User: A tyrosine sits on a helix in this site, within reach of two nanobody loops. The target is an acyl carrier protein from Nocardiaceae.

Target sequence: MTIDDELRAIVAKTTGLQASDLADEDHVHDHLGLSSLDLIAVYGYFEDKYEISISDSEADEVLTLLQLQQLIQSKAAAGSQC

Starting nanobody: QVQLAETGGGLVQPGGARTLSCAASESIVDMVYVGWYRQAPGKPRELVAEILDDDLTSYGDSLKGRFTISRDNAANTVNLQMNNLAPEDTALYYCNAIIFRGGRYRKYWGQGTQVTVSS

Co-folded model of the target and the binder:
């Protein structure tokens, strides 16, 4: 499965929304209603599964679902080369 | 401590079938992600199948059609149905689960169950 598929499923589970209702342009806080704690849990899933680390400064730059997906994808690709 | 238990391994004739099961030691935990992996001696570990929710599944290359992953909610297990087994399927099969507990996701590995397909 792709990281985009996983991310949409985990966000849907966290928010109670349907994965099909999530849009790339949705703001993670304002539109999706993810709290800071929710995002920490979401990042934690990917950090454990892909054995990666996402810094607070990297996370602070994420506003939309697409940006979240791109950050995670970038980190997972870099980690796999080690 | 949460522990994963794999069951269903053993010796199988070529063309045979097996169902492996992965269960957590604490029956009330939610195994959000489960992946079945295998490793034969001298080979890299490979993904066999994975399931995140009932509709989100993925399979290793050329394993789709022979292998099927599913959740059994009544048993609280994730099962791997393996059909038309061949000697190249001989490996240690083990599950990886990501469990949401105490406000966080954590990854666990099982000890594995051996599947041996006679040549």
């Amino acid at each position: 499965m792709t990281i985009d598929d996983e991310l949409r499923a985990i966000v849907a589970k966290t928010t109670g929304l349907q994965a099909s209702d999530l849009a790339d342009e949705d703001h993670v806080h304002d539109h999706l209603g993810l709290s800071s704690l929710d995002l920490i849990a979401v990042y934690g899933y990917f950090e454990d599964k892909y054995e990666i680390s996402i810094s607070d400064s990297e996370a602070d730059e994420v506003l939309t679902l697409l940006q979240l997906q791109q950050l995670i994808q970038s980190k997972a690709a870099a980690g796999s080369q080690c | 401590q949460v522990q994963l238990a794999e069951t269903g391994g053993g010796l199988v004739q070529p063309g045979g079938a097996r169902t492996l099961s992965c269960a957590a030691s604490e029956s009330i935990v939610d195994m959000v992600y489960v992946g079945w992996y295998r490793q034969a001696p001298g080979k890299p570990r490979e993904l066999v199948a994975e399931i995140l929710d009932d509709d989100l599944t993925s399979y290793g290359d050329s394993l789709k059609g022979r292998f099927t992953i599913s959740r059994d909610n009544a048993a609280n297990t994730v099962n791997l149905q393996m059909n038309n087994l061949a000697p190249e399927d001989t490996a240690l099969y083990y599950c990886n689960a990501i469990i949401f507990r105490g406000g966080r996701y954590r990854k666990y590995w099982g000890q594995g169950t051996q599947v041996t397909v006679s040549s």

How do they meet?

Reply: That tyrosine is the target's Y45, touched by the nanobody's Y33 in CDR1 and I98 and Y105 in CDR3. CDR2 covers the target's N-terminal region. Numbering runs sequentially along each chain, without an antibody scheme. All structures here are predicted, and every verdict on binding is computed from them rather than measured.

User: What does the nanobody mutation I98F do?

Reply: I98 rests against the target's Y45 and K49. With phenylalanine, predicted affinity is much higher, and this becomes the running best. The ring keeps both contacts and adds target D48, probably filling the space better. Elsewhere, binder V32 reaches target I10 and binder F100 reaches target K13 and T14, although binder E50 and K107 lose some polar contacts.

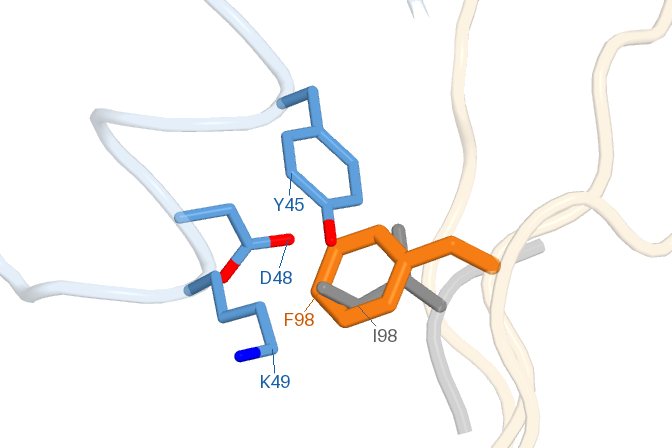
I98F beside target Y45, D48 and K49, with the old side chain gray, the new one orange and target residues blue. In every panel, a dashed line is a polar contact in that particular model; the text follows the consensus of the predictions, so the two can differ.

User: Building on that, what about Y33H with Y105W?

Reply: Y33 touches target Y45 and K49. Y105 lies against target I10, K13, A41 and Y45, and hydrogen-bonds to I10 and T14. Computed binding goes down sharply. Histidine adds a hydrogen bond to K49, but tryptophan makes none of Y105's, and binder F100 loses its contacts. The larger ring may crowd its neighbor, though either mutation could be responsible.

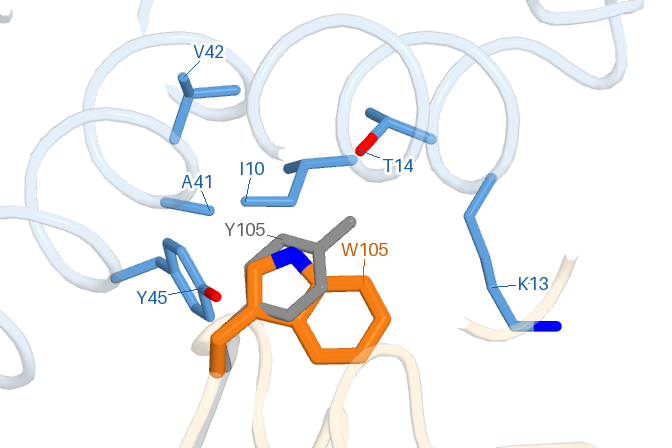
Y105W among target I10, K13, T14, A41 and Y45.

User: And V32E?

Reply: V32, in CDR1, sits against target I10 and K13. The variant is far less likely to bind, by the model, and has no reliable placement on the target. A plausible cause is the cost of burying a charge beside nonpolar I10.

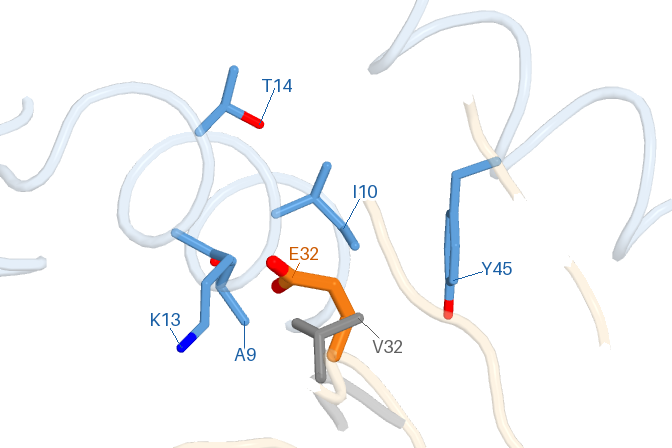
V32E laid onto the earlier pose, near target I10 and K13.

User: How does Y33I with T57I fare?

Reply: Y33 spans target Y45 and K49, while T57 in CDR2 only grazes target M1. Predicted affinity is much lower. I33 retains Y45 alone, I57 makes no lasting contact, and binder V32 loses target I10. Since T57 is peripheral, the missing ring is the likelier cause, though this step doesn't isolate it.

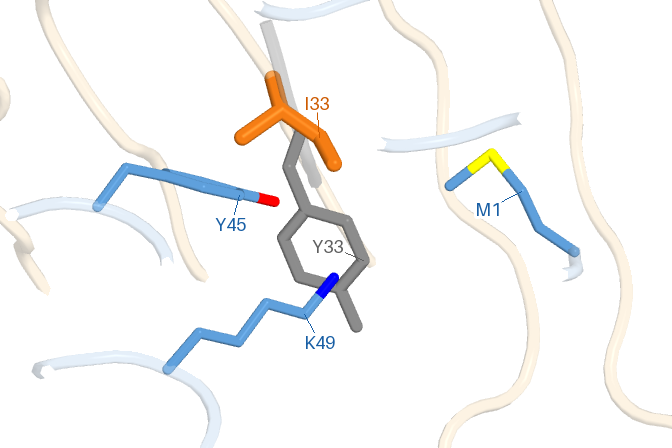
Y33I with target M1, Y45 and K49.

User: What happens with E50V and D53Q?

Reply: Both are in CDR2, where E50 touches target M1 and D53 forms a salt bridge with target K13. Computed binding falls steeply, and no trustworthy arrangement of the complex emerges. Removing two acids may spoil the charge match with the site's lysines, but their effects can't be separated here.

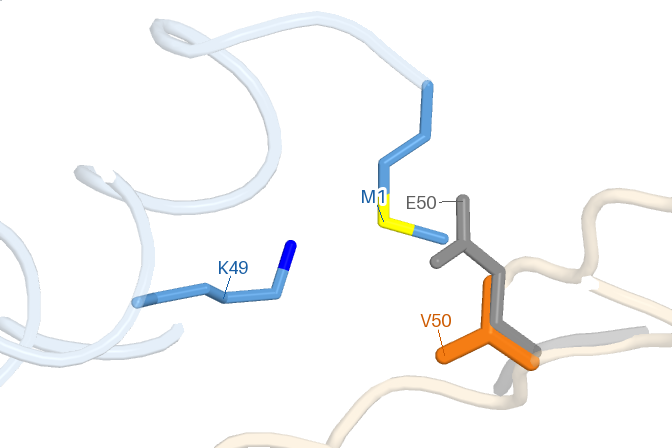
E50V overlaid on the earlier pose, with target M1 and K49.

User: What about R104S with K107I?

Reply: In CDR3, R104 just brushes target A41, whereas K107 leans on target D48 and forms a salt bridge with it. By the model, this pair is much less likely to bind. Its position on the target is uncertain, so the suspicion rests on chemistry: isoleucine cannot pair with D48's charge.

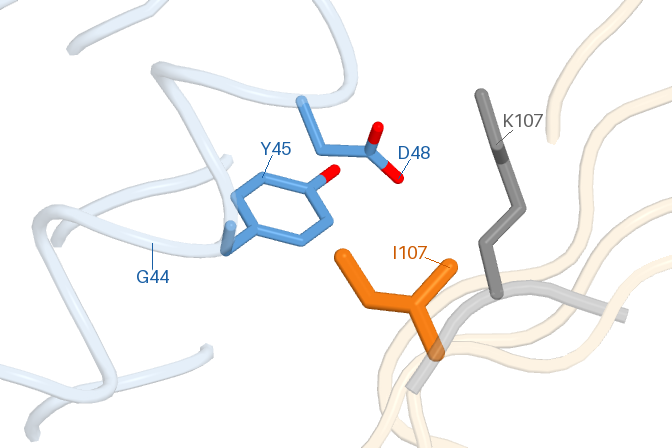
K107I near target G44, Y45 and D48.

User: What does F98S do?

Reply: F98 covers target Y45, D48 and K49. With serine, predicted affinity is far lower. Only the Y45 contact survives, which suggests that a small polar side chain cannot span this stretch of helix as a ring does.

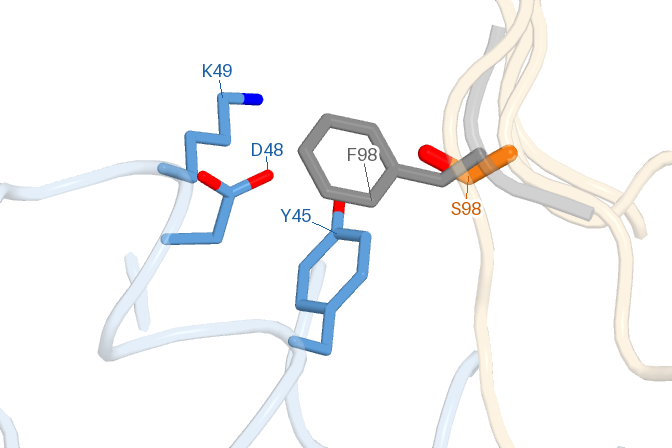
F98S facing target Y45, D48 and K49.

User: And L52Y?

Reply: L52, in CDR2, nestles among target M1, D5, E6 and A9. Computed binding drops a long way, and the model finds no convincing fit. Tyrosine may be too long and rigid for a space that leucine already fills.

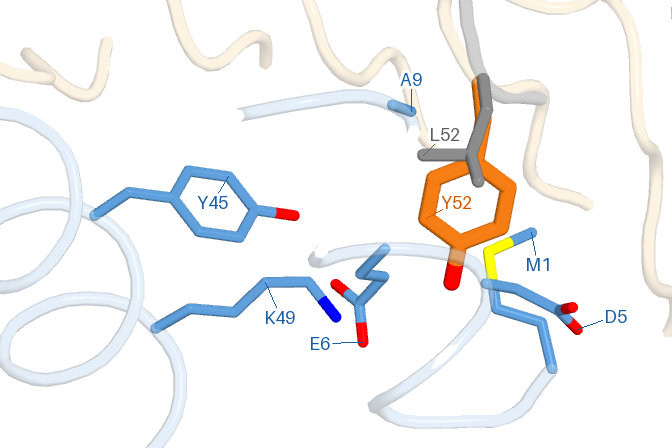
L52Y placed on the earlier pose, with target M1, D5, E6 and A9.

User: How about G103E?

Reply: G103, in CDR3, has only a glancing contact with target A41. Predicted affinity is about the same, so the running best still carries I98F alone. The glutamate reaches target L37, while binder F100 lets go of target K13 and T14. The gain and the loss may cancel.

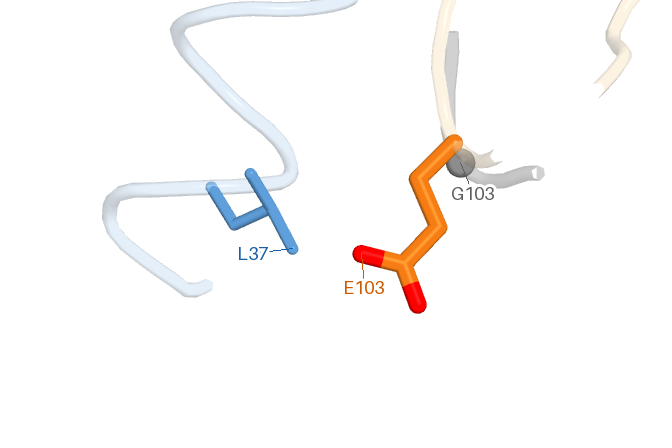
G103E beside target L37.

User: What comes of D30E with S58G?

Reply: D30 in CDR1 forms a salt bridge with target K13, and S58 in CDR2 touches target M1. Computed binding holds roughly level, and neither mutation is kept. E30 preserves the bridge, so charge may matter more than length there. G58 nearly loses M1, but binder Y33 picks it up, perhaps compensating amid other small shifts.

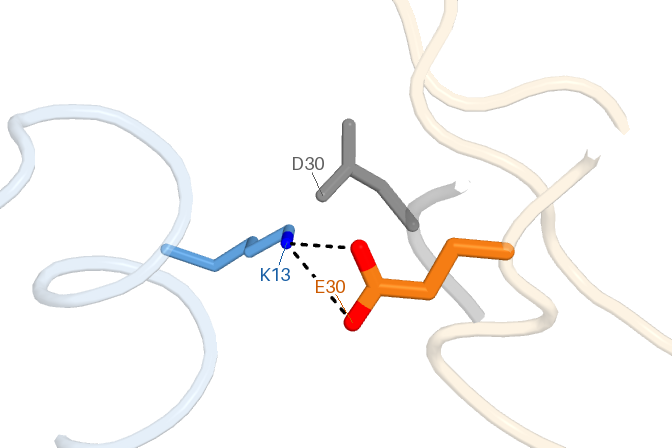
D30E beside target K13.

User: And F98Y?

Reply: F98 lies along target Y45, D48 and K49. The tyrosine version is about as likely to bind, by the model, and F98 stays. The ring keeps those contacts and adds hydrogen bonds to D48 and the backbone of K49. These may only repay the cost of taking the hydroxyl out of water.

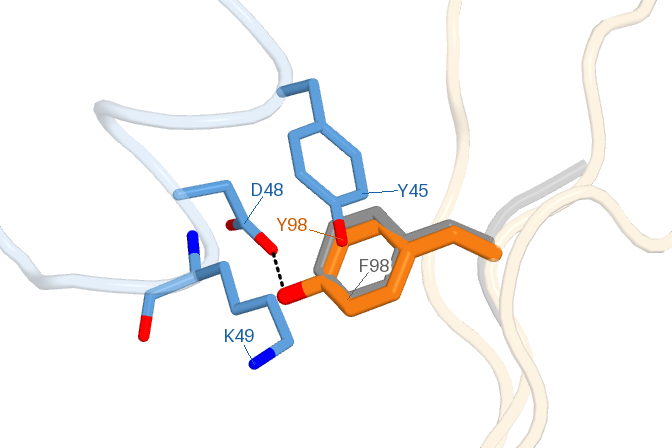
F98Y against target Y45, D48 and K49.

User: What about L56I with Y105N?

Reply: L56 in CDR2 touches target D5, while Y105 bridges the target helices bearing I10 and Y45. Predicted affinity is much lower. I56 still meets D5, but N105 holds only target A41 and Y45, and binder F100 shifts from target K13 and T14 to I10 and A41. Asparagine is probably too short to bridge the helices, though L56I may contribute.

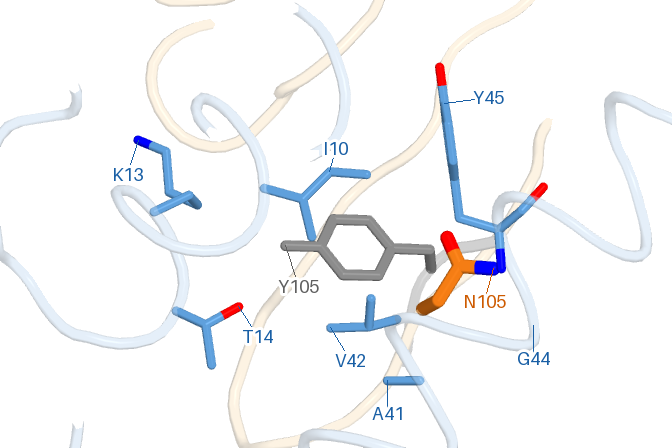
Y105N among target I10, K13, T14, A41 and Y45.

User: How do F100Y and Y105F fare together?

Reply: F100, in CDR3, touches target K13 and T14, and Y105 hydrogen-bonds to T14 and the backbone of target I10. Computed binding goes up, and both mutations join I98F in the running best. Y100 keeps the same partners. F105 gives up the hydrogen bonds but sits against target I10, K13, T14, A41 and Y45. A nonpolar ring may suit that hollow better, though neither mutation can be credited alone.

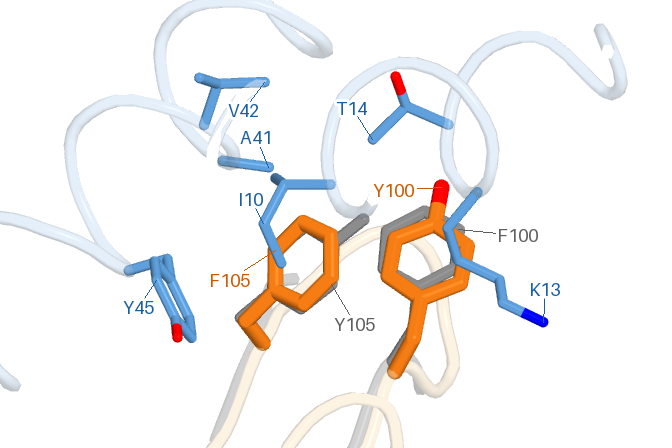
Y105F and F100Y with target I10, K13, T14, A41 and Y45.

User: From there, what does L52S with F105W do?

Reply: L52 contacts target M1, D5, E6 and A9, and F105 occupies the hollow between the helices. The result is far less likely to bind, by the model, with no dependable pose to inspect. Serine may leave a gap, or tryptophan may be too bulky, which would fit the earlier step containing W105.

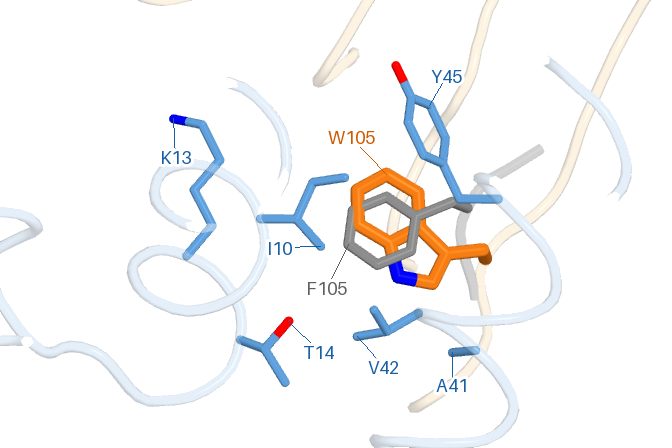
F105W amid target I10, K13, T14, A41 and Y45.

User: And E50I on its own?

Reply: E50 lies against target M1. Predicted affinity is far lower, and the model cannot place the nanobody with confidence. That contact alone hardly explains so large an effect. E50 pairs with target K49 in the starting design, so its charge may still matter, consistent with the step containing E50V.

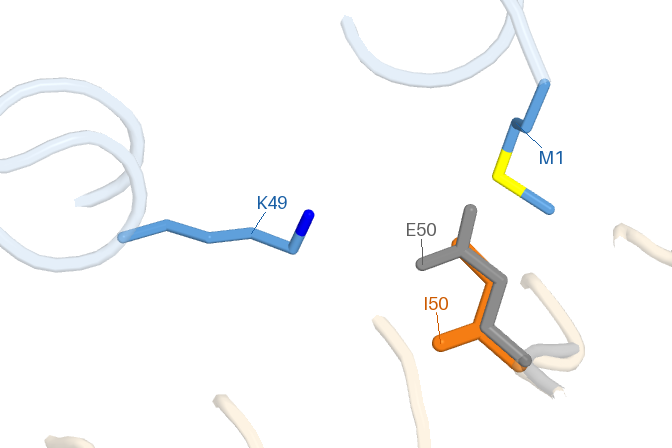
E50I superimposed on the earlier pose, near target M1 and K49.

User: What happens with V32L and F105L?

Reply: V32 touches target I10 and K13, as does F105, which also meets T14, A41 and Y45. Computed binding goes down heavily. L32 adds target A9 and Y45, but L105 keeps only I10 and Y45, and binder Y100 loses T14. Leucine may underfill the ring's space, or the larger residue at 32 may crowd it.

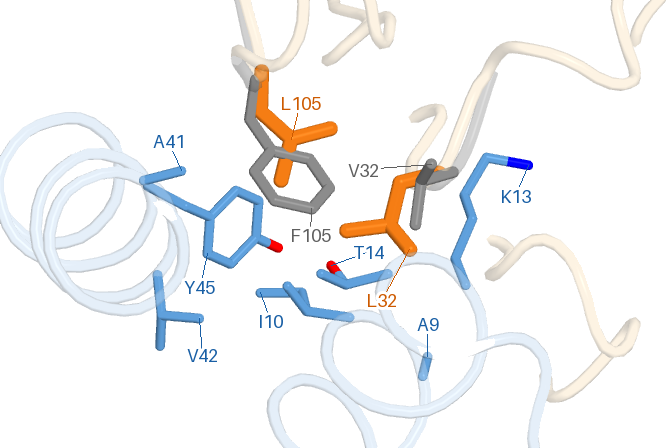
F105L and V32L with target A9, I10, K13, T14, A41 and Y45.

User: What about Y33S with R104D?

Reply: Y33 rests on target Y45 and K49, and R104 skims target A41. Here predicted affinity is much lower. S33 scarcely reaches Y45, and D104 stays marginal. Despite new hydrogen bonds elsewhere, binder D30 loses its bridge to target K13, and binder E50 comes close to the like-charged target E6. Losing the ring may let the interface slip, although the charge reversal could also matter.

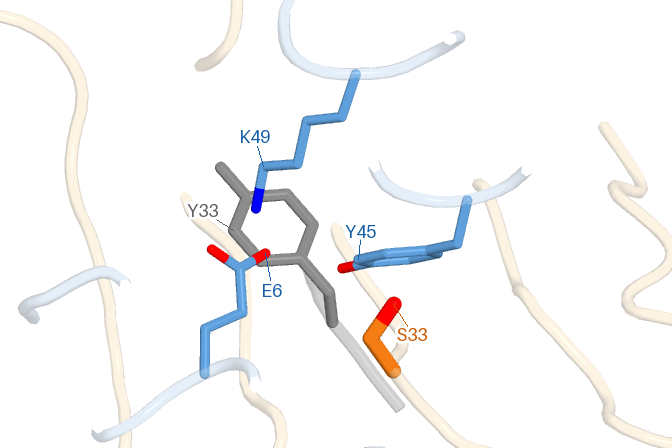
Y33S near target E6, Y45 and K49.

User: Which design comes out best overall?

Reply: The one carrying I98F, F100Y and Y105F. Its predicted affinity is much higher than the starting nanobody's, and its interface is modelled with confidence.

Final nanobody: QVQLAETGGGLVQPGGARTLSCAASESIVDMVYVGWYRQAPGKPRELVAEILDDDLTSYGDSLKGRFTISRDNAANTVNLQMNNLAPEDTALYYCNAFIYRGGRFRKYWGQGTQVTVSS

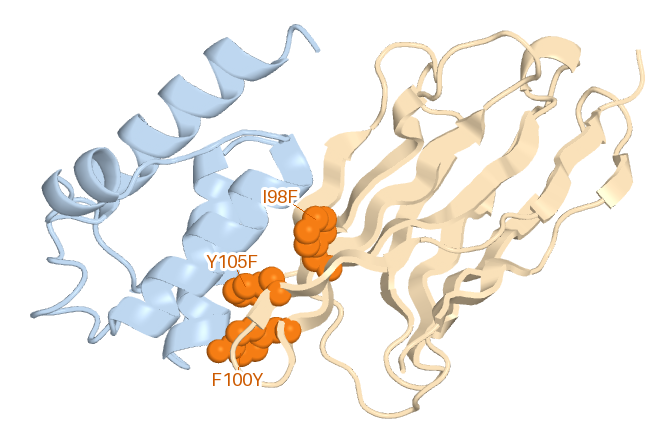
The whole final complex, with the target pale blue, the binder pale orange and the side chains that differ from the start as orange spheres.

User: What does this target want from a binder?

Reply: The predictions favor aromatic rings around the target's Y45. The clearest case is binder position 98, where phenylalanine or tyrosine does far better than isoleucine or serine. They also favor tyrosine at binder position 33, and phenylalanine at 105 together with tyrosine at 100, though that evidence comes from paired mutations.

Around those rings, the favored binder keeps compact nonpolar side chains at V32 and L52, glutamate at 50, acids at 30 and 53 facing target K13, and K107 facing target D48. The predictions argue against a charge like glutamate's at 32, a tyrosine at 52 or a branched nonpolar residue at 50, and more tentatively against shrinking 33 or moving 105 away from a six-membered ring. Extra hydrogen bonds alone are no assurance of higher predicted affinity.